Mutations in a minibinder against a bacterial DUF721 domain-containing protein

The target, a bacterial DUF721 domain-containing protein or a domain of it, had the sequence: MKRTDPKSVNQIIDEYLSHEGLTTTVDEQRAAYLWPEVVGHVINRYTTRRYVDKGVLHVYISSAPLKQELSFCRERLTADINAAIGRPVLTGIVIH

The starting design, a minibinder of 64 residues, had the sequence: HHEGEEESKERIRRRIIRAALRMFIVFDELVELQSQPNPDREIIRRLERRLERLERAFRRLAAQ

Backbone model:
Amino acid sequence: MKRTDPKSVNQIIDEYLSHEGLTTTVDEQRAAYLWPEVVGHVINRYTTRRYVDKGVLHVYISSAPLKQELSFCRERLTADINAAIGRPVLTGIVIH
Amino acid sequence: HHEGEEESKERIRRRIIRAALRMFIVFDELVELQSQPNPDREIIRRLERRLERLERAFRRLAAQ
Repeated sequence: MKRTDPKSVNQIIDEYLSHEGLTTTVDEQRAAYLWPEVVGHVINRYTTRRYVDKGVLHVYISSAPLKQELSFCRERLTADINAAIGRPVLTGIVIH
Repeated sequence: HHEGEEESKERIRRRIIRAALRMFIVFDELVELQSQPNPDREIIRRLERRLERLERAFRRLAAQ
């Protein structure tokens, strides 16, 4: 029995999104969605808000020591999220 | 009248964006599970069915 072809499904979505000019919008929402996966469950419990605006992921962290630690990792976290999407969606992360 | 149509088109567009995001999420999960040495067949079947339903919903929205 043949499985659904994941490459074909992604191609259909990507073609439609590109044609309608929605690729950036969807990619930015994917980037924000990936934050918990990249930082892990424990750190994500301190994340109170997250969104992407103009290629920058904004995260709000309720712990001052954690903000400091995450600030040292901004470039690595940016690269990890972009790698997961497969495109350079983020240019940076701002930690509030 | 024409304001109602613009709001309806924006609502459809937001639904398309959400559907596409959900499809990417399910797709990424399938790729992860299929890369494991002994993947749970039952979970893979459920995700494949979910992806098929999302694709049909996406196509209906895109056709409007």

The site lay in the largely helical N-terminal part of the target. The binder's first helix ran across it, with Arg13, Ile16 and Ile17 against the target's Tyr16, Leu22, Thr25 and Val26, and Phe27, further along, against the target's Pro6 and Asn10. Between them, the binder's Ala20, Leu21, Met23, Phe24 and Ile25 met a surface that included the target's Ile13, Leu17, Gln29, Arg30 and Tyr33. From the binder's second helix, Glu52 formed a hydrogen bond to the target's Thr4, while Phe58 and Ala62 rested on the target's Tyr16.

Every structure and every effect on binding described here was predicted by computation, not measured. In each round, a script mutated the best design so far, and the variant was compared with that design.

Round 1. The mutation p.Leu21Val gave a better predicted binder. In the binder's first helix, Leu21 had lain against the target's Gln29 and Arg30. Valine kept the contact with Arg30 but met Val26 in place of Gln29, and the binder's neighbouring Ala20 also came against the target's Val26. Valine is shorter than leucine and branches closer to the backbone, so it may have let the helix settle more snugly on this nonpolar patch. The variant became the best design so far.

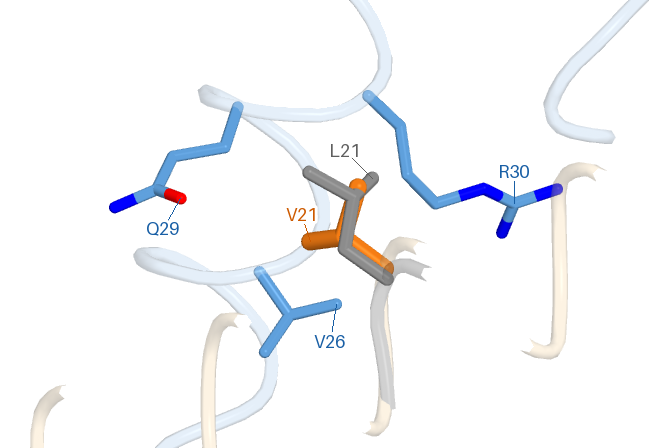
The mutation p.Leu21Val beside the target's Val26, Gln29 and Arg30, with the old side chain in gray, the new one in orange and target residues in blue. In every panel, a dashed line is a polar contact in that particular model; the description keeps to bonds found in a majority of the models.

Round 2. With p.Ile17Trp + p.Ala62Val, the design was expected to be a far weaker binder. Ile17, in the first helix, had nestled against the target's Leu22, Thr25 and Val26, and Ala62, in the second, had touched the target's Tyr16. The variant could not be placed on the target with confidence, so its contacts were unknown. A large, rigid indole might not fit where isoleucine had sat, but this round could not separate the effects of the two mutations. Neither was kept.

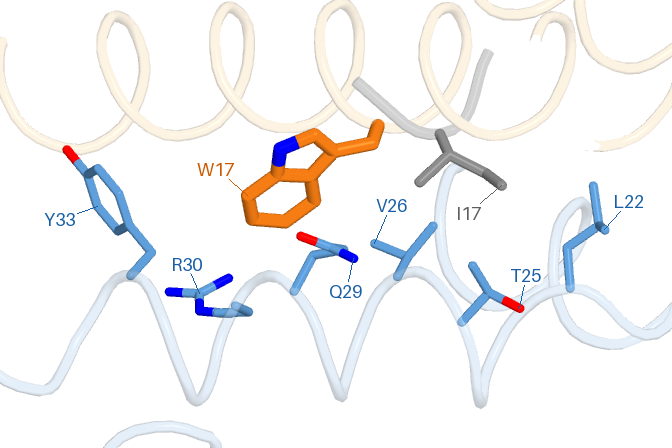
The mutation p.Ile17Trp with the target's Leu22, Thr25, Val26, Gln29, Arg30 and Tyr33.

Round 3. A poorer predicted binder resulted from p.Phe24Trp. Phe24 projected from the binder's first helix into the middle of the site, among the target's Asn10, Ile13, Val26 and Arg30. With tryptophan there, no reliable arrangement of the complex emerged. Since the side chain remained aromatic, its greater bulk or different shape was a plausible cause, although there were no contacts to confirm this. Phenylalanine was retained.

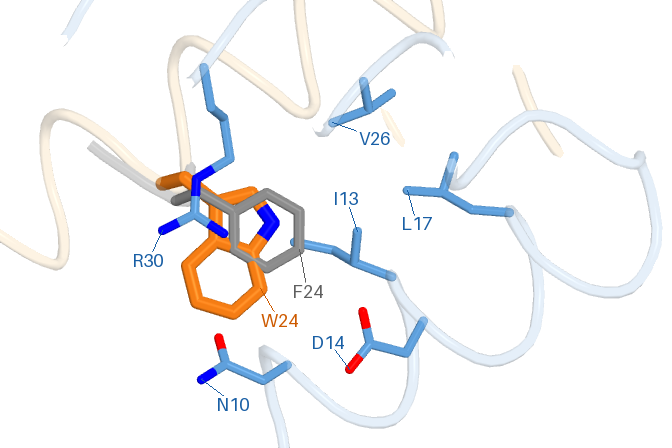
The mutation p.Phe24Trp among the target's Asn10, Ile13, Asp14, Leu17, Val26 and Arg30.

Round 4. The variant carrying p.Phe24Lys was expected to be a stronger binder. Lysine gave up the ring's contacts with the target's Ile13 and Val26, but it formed a hydrogen bond to Asn10 and a salt bridge with Asp14. It still lay along the target's Arg30, at the price of bringing like charges close together. Elsewhere, the binder's Leu30 came against the target's Pro6, and its Glu55 against the target's Val9. The likely explanation was that lysine's slender chain preserved some packing while its amino group reached polar partners that a phenyl ring could not satisfy. This mutation was carried forward alongside Val21.

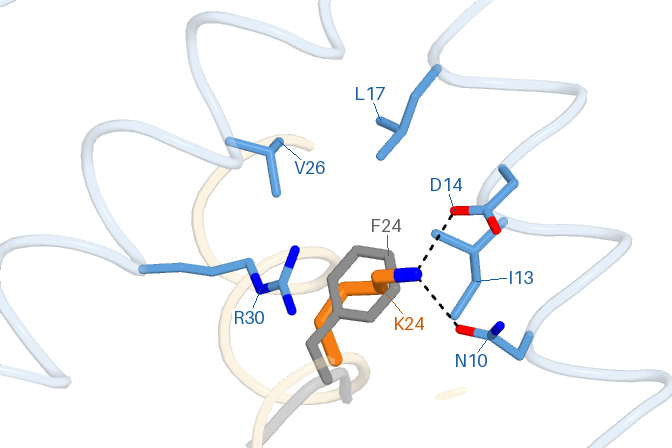
The mutation p.Phe24Lys among the target's Asn10, Ile13, Asp14, Leu17, Val26 and Arg30.

Round 5. The pair p.Lys24Arg + p.Ile25Gln made a much poorer predicted binder. Lys24 had engaged the target's Asn10, Asp14 and Arg30, and the adjacent Ile25 had rested on the target's Tyr33. After the change, the position of the binder was too uncertain to assign contacts. Arginine kept the positive charge, but its broad guanidinium group may have fitted badly beside the target's Arg30, while glutamine put a polar amide where a hydrophobic side chain had met an aromatic ring. Either or both could have been responsible, and both were discarded.

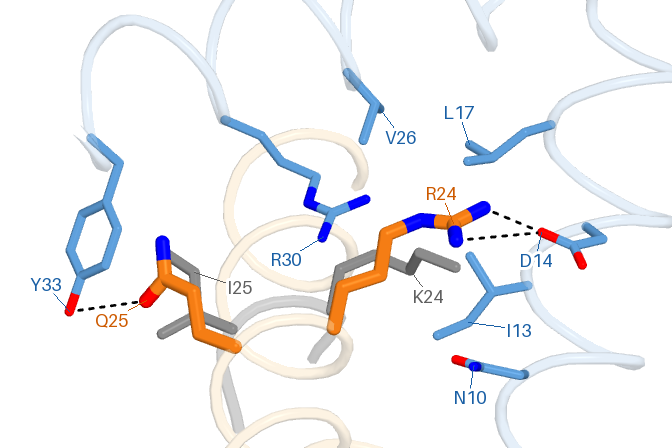
The mutations p.Lys24Arg + p.Ile25Gln with the target's Asn10, Ile13, Asp14, Leu17, Val26, Arg30 and Tyr33.

Round 6. After p.Gln36Ser, the design was expected to bind about as strongly as before. Position 36 lay in the loop between the binder's helices, and neither glutamine nor serine made a lasting contact with the target. Exchanging one neutral polar residue for another away from the interface presumably left little to gain or lose. The best design so far was unchanged.

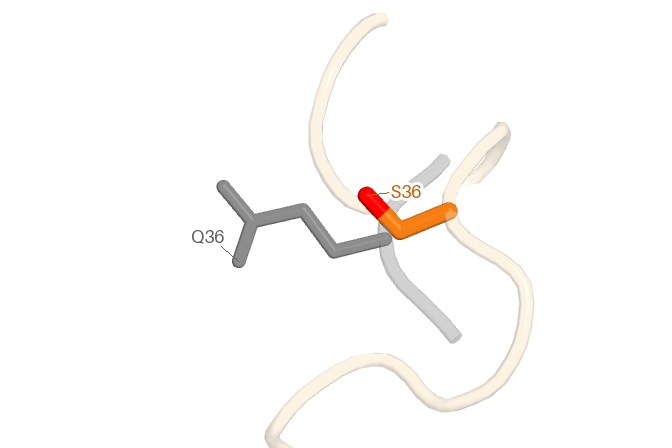
The mutation p.Gln36Ser, with no target residue near enough to be drawn.

Round 7. Introducing p.Ile16Leu + p.Glu48Ser produced a poorer predicted binder. In the first helix, leucine lay against the target's Tyr16 just as isoleucine had. In the second, Glu48 had only grazed the target's Arg3, and serine made no persistent contact. The binder's Phe58 also gained a contact with the target's Ile13. These small shifts did not clearly explain the decline. Altered branching beside the tyrosine, the loss of a negative charge near an arginine, or serine's weaker preference for helices could each have contributed. The pair was not kept.

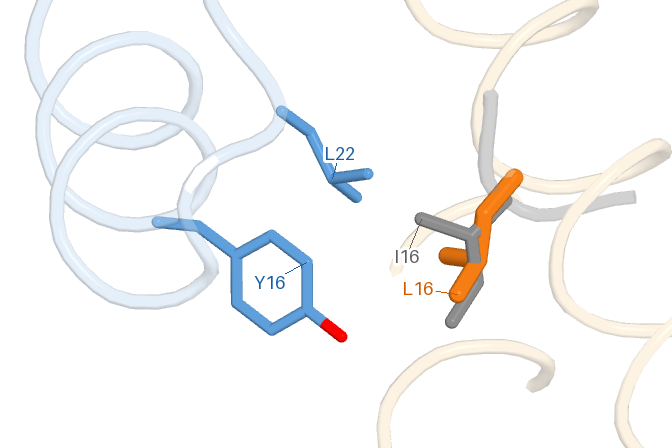
The mutation p.Ile16Leu beside the target's Tyr16 and Leu22.

Round 8. The p.Arg22Leu variant was neither a better nor a poorer predicted binder to any clear degree. Arg22, in the binder's first helix, had no stable partner on the target, and leucine merely brushed the target's Tyr33. A hydrophobic side chain at this margin probably buried too little surface to matter, and arginine stayed in place.

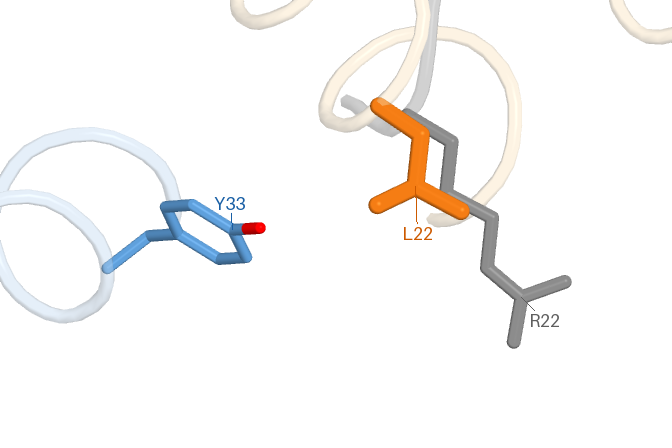
The mutation p.Arg22Leu near the target's Tyr33.

Round 9. Together, p.Met23Ala + p.Ala62Val yielded a design expected to be a stronger binder. Met23, in the first helix, had pressed on the target's Ile13, which alanine only just reached, and the binder's Phe58 now made contact with that isoleucine. Val62 kept the contact that alanine had made with the target's Tyr16. Removing the methionine may have made room for the Phe58 ring, and valine may have covered the tyrosine more fully, but the gain could not be assigned to either mutation alone. The tolerance of Val62 here suggested that Trp17 had been the main difficulty in round 2, although the surrounding sequence had since changed. Both mutations joined the best design so far.

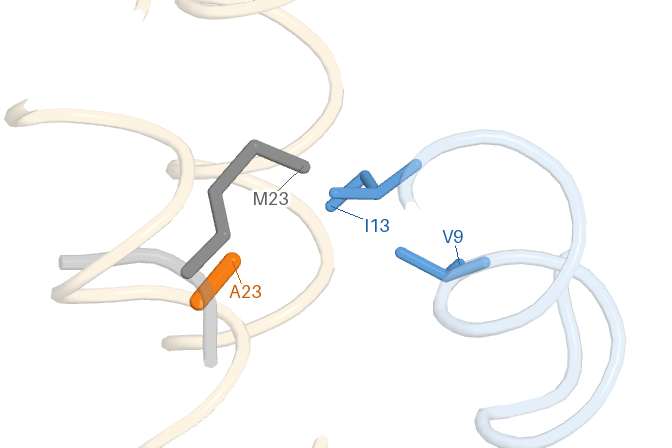
The mutation p.Met23Ala near the target's Val9 and Ile13.

Round 10. The mutation p.Ala19Leu left an equally good predicted binder, or nearly so. Although position 19 lay next to interface residues in the binder's first helix, neither alanine nor leucine held a contact with the target. Both residues suit a helix, and the added hydrophobic surface apparently had nothing on the target to cover. It was not adopted.

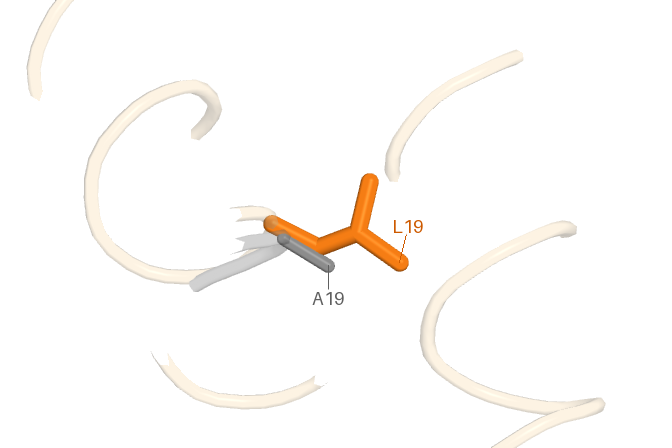
The mutation p.Ala19Leu, which had no target residue close enough to show.

Round 11. With p.Lys24Asn, the binder was expected to be weaker. Asparagine formed hydrogen bonds to the target's Asn10 and Asp14 and still lay against Arg30, and the binder's Ile17 picked up a contact with the target's Val26. The salt bridge with Asp14 was lost, however, along with the close approach of like charges at Arg30. This suggested that lysine's charge pairing was worth more than the repulsion it incurred, and that neutral hydrogen bonds were an incomplete substitute. Asparagine's shorter chain and lower helix propensity may also have counted. Lysine was retained.

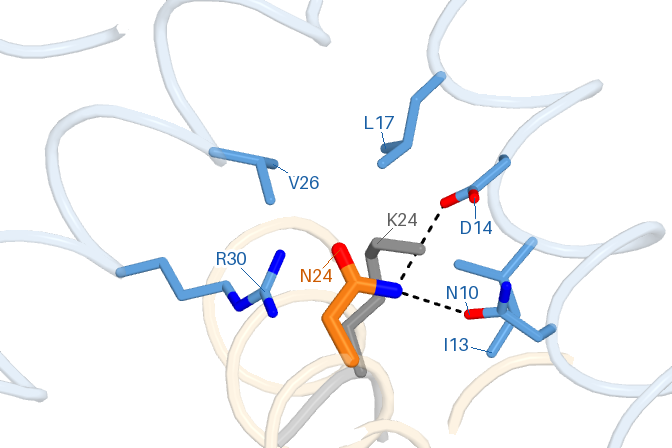
The mutation p.Lys24Asn among the target's Asn10, Ile13, Asp14, Leu17, Val26 and Arg30.

Round 12. The design bearing p.Ile17Pro was a poorer predicted binder. Ile17 had covered the target's Leu22 and Thr25, whereas proline reached only Thr25. The binder's Ala20 gained a contact with the target's Val26, evidently without making up the difference. Proline lacks the backbone amide hydrogen needed for regular helical bonding, so it probably strained the first helix as well as removing hydrophobic packing. The mutation was dropped.

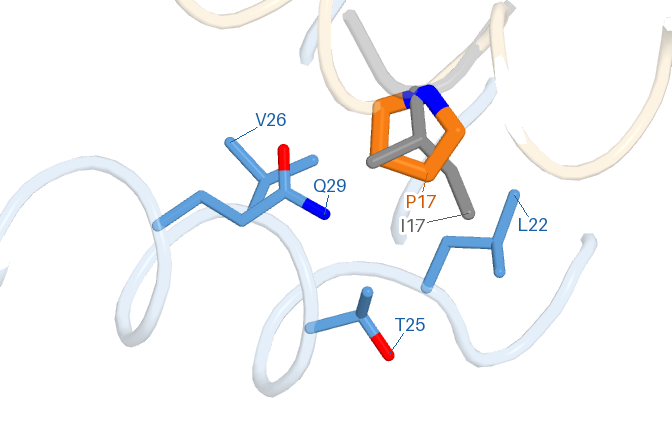
The mutation p.Ile17Pro beside the target's Leu22, Thr25, Val26 and Gln29.

Round 13. A weaker binder was expected from p.Phe58Val + p.Val62Trp, both in the second helix. Phe58 had spanned the target's Ile13 and Tyr16, but valine touched only Tyr16. Trp62 kept the contact with that tyrosine and extended to the target's His19 and Glu20. The rest of the interface shifted as well: the binder's Ile16 lost the target's Tyr16, its Ile17 and Ala20 met the target's Val26, and its Glu48 met the target's Pro6. New contacts at the rim may have been poor compensation for disturbed packing around Ile13 and Tyr16, though the two mutations were not tested separately. Neither was carried forward.

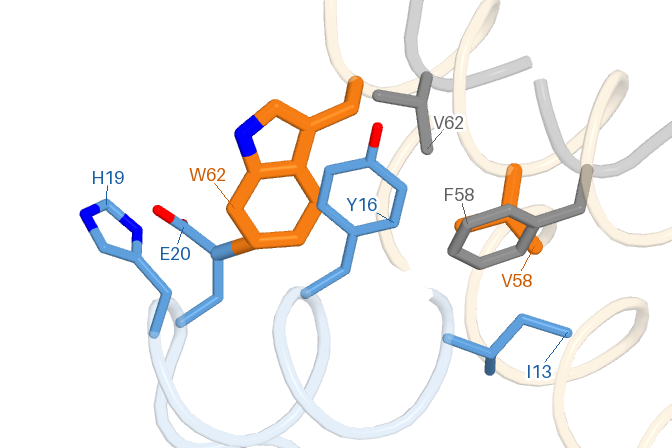
The mutations p.Phe58Val + p.Val62Trp with the target's Ile13, Tyr16, His19 and Glu20.

Round 14. The mutation p.Arg59Leu gave a comparable predicted binder. Arg59, in the binder's second helix, had made only glancing contact with the target's Ile12, and leucine did the same. A nonpolar side chain would suit an isoleucine partner, but this position seemed too peripheral to profit from one. The best design so far kept its arginine.

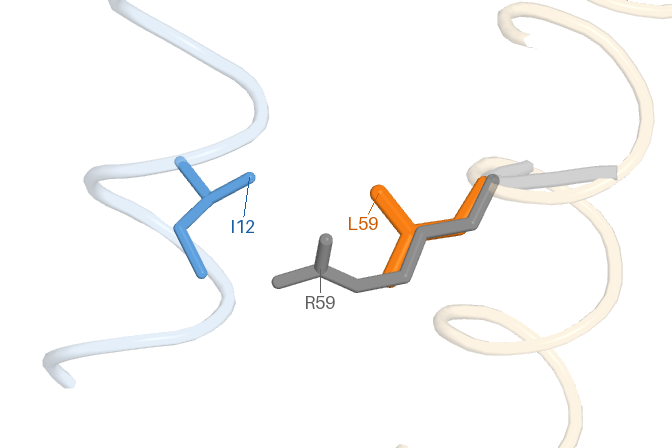
The mutation p.Arg59Leu near the target's Ile12.

Round 15. The p.Leu30Gly variant was expected to be a weaker binder. Leu30, late in the binder's first helix, had sat against the target's Pro6, and glycine, having no side chain, lost that contact. A new contact between the binder's Arg59 and the target's Ile12 did not offset the change. Both the uncovered proline ring and the greater flexibility that glycine brings to a helix were plausible causes. Leucine was kept.

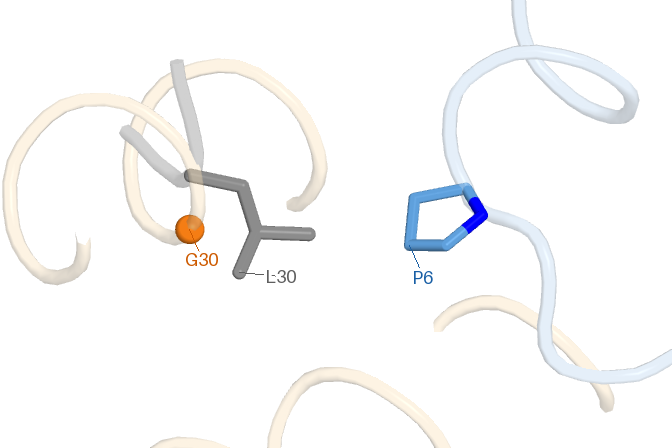
The mutation p.Leu30Gly beside the target's Pro6.

Round 16. Following p.Glu55Ser, the design was about as good a predicted binder as before. Glu55, in the binder's second helix, had touched the target's Val9, and serine preserved the contact. This suggested that the contact relied on atoms near the backbone and owed little to the carboxylate. The mutation was not taken up.

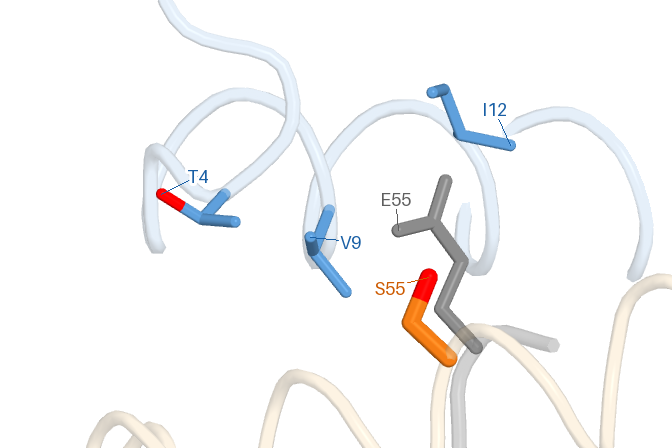
The mutation p.Glu55Ser with the target's Thr4, Val9 and Ile12.

The best design overall was the one from round 9, which carried p.Leu21Val + p.Met23Ala + p.Phe24Lys + p.Ala62Val. It was a far better predicted binder than the starting design, and its interface was modelled with confidence.

Its sequence was: HHEGEEESKERIRRRIIRAAVRAKIVFDELVELQSQPNPDREIIRRLERRLERLERAFRRLVAQ

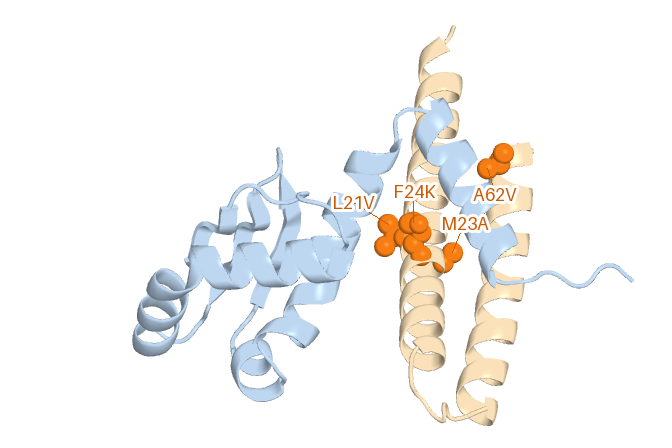
The whole final complex, with the target in pale blue, the binder in pale orange and the side chains that differ from the starting design as orange spheres.

Taken together, the predictions favored a first helix with moderately sized hydrophobic side chains around one well-placed positive charge. At binder position 24, lysine was preferred to phenylalanine, tryptophan and asparagine, probably because it paired with the target's Asp14 while also bonding to Asn10. The target's nearby Arg30 formed a salt bridge with the binder's Asp28, which was never varied. On one side of this polar centre, the binder's Ile17 covered the target's Leu22 and Thr25, Ala20 met Leu17, Val21 fitted against Val26, Gln29 and Arg30, and Ile25 lay on Tyr33. On the other, the binder's Phe27, Leu30 and Leu51 gathered around the target's Pro6. The target's Tyr16 was enclosed by the binder's Ile16, Phe58 and Val62, with Phe58 also reaching the target's Ile13. Valine at 62 was favored together with alanine at 23.

The predictions argued against tryptophan at binder position 24, proline at 17 and glycine at 30. Tryptophan at 17, arginine at 24 with glutamine at 25, leucine at 16 with serine at 48, and valine at 58 with tryptophan at 62 were also disfavored, though only as parts of double mutations. The substitutions tried at 19, 22, 36, 55 and 59 made little difference, so the predictions favored attention to shape and charge in the centre of the site over added hydrophobic surface at its edges.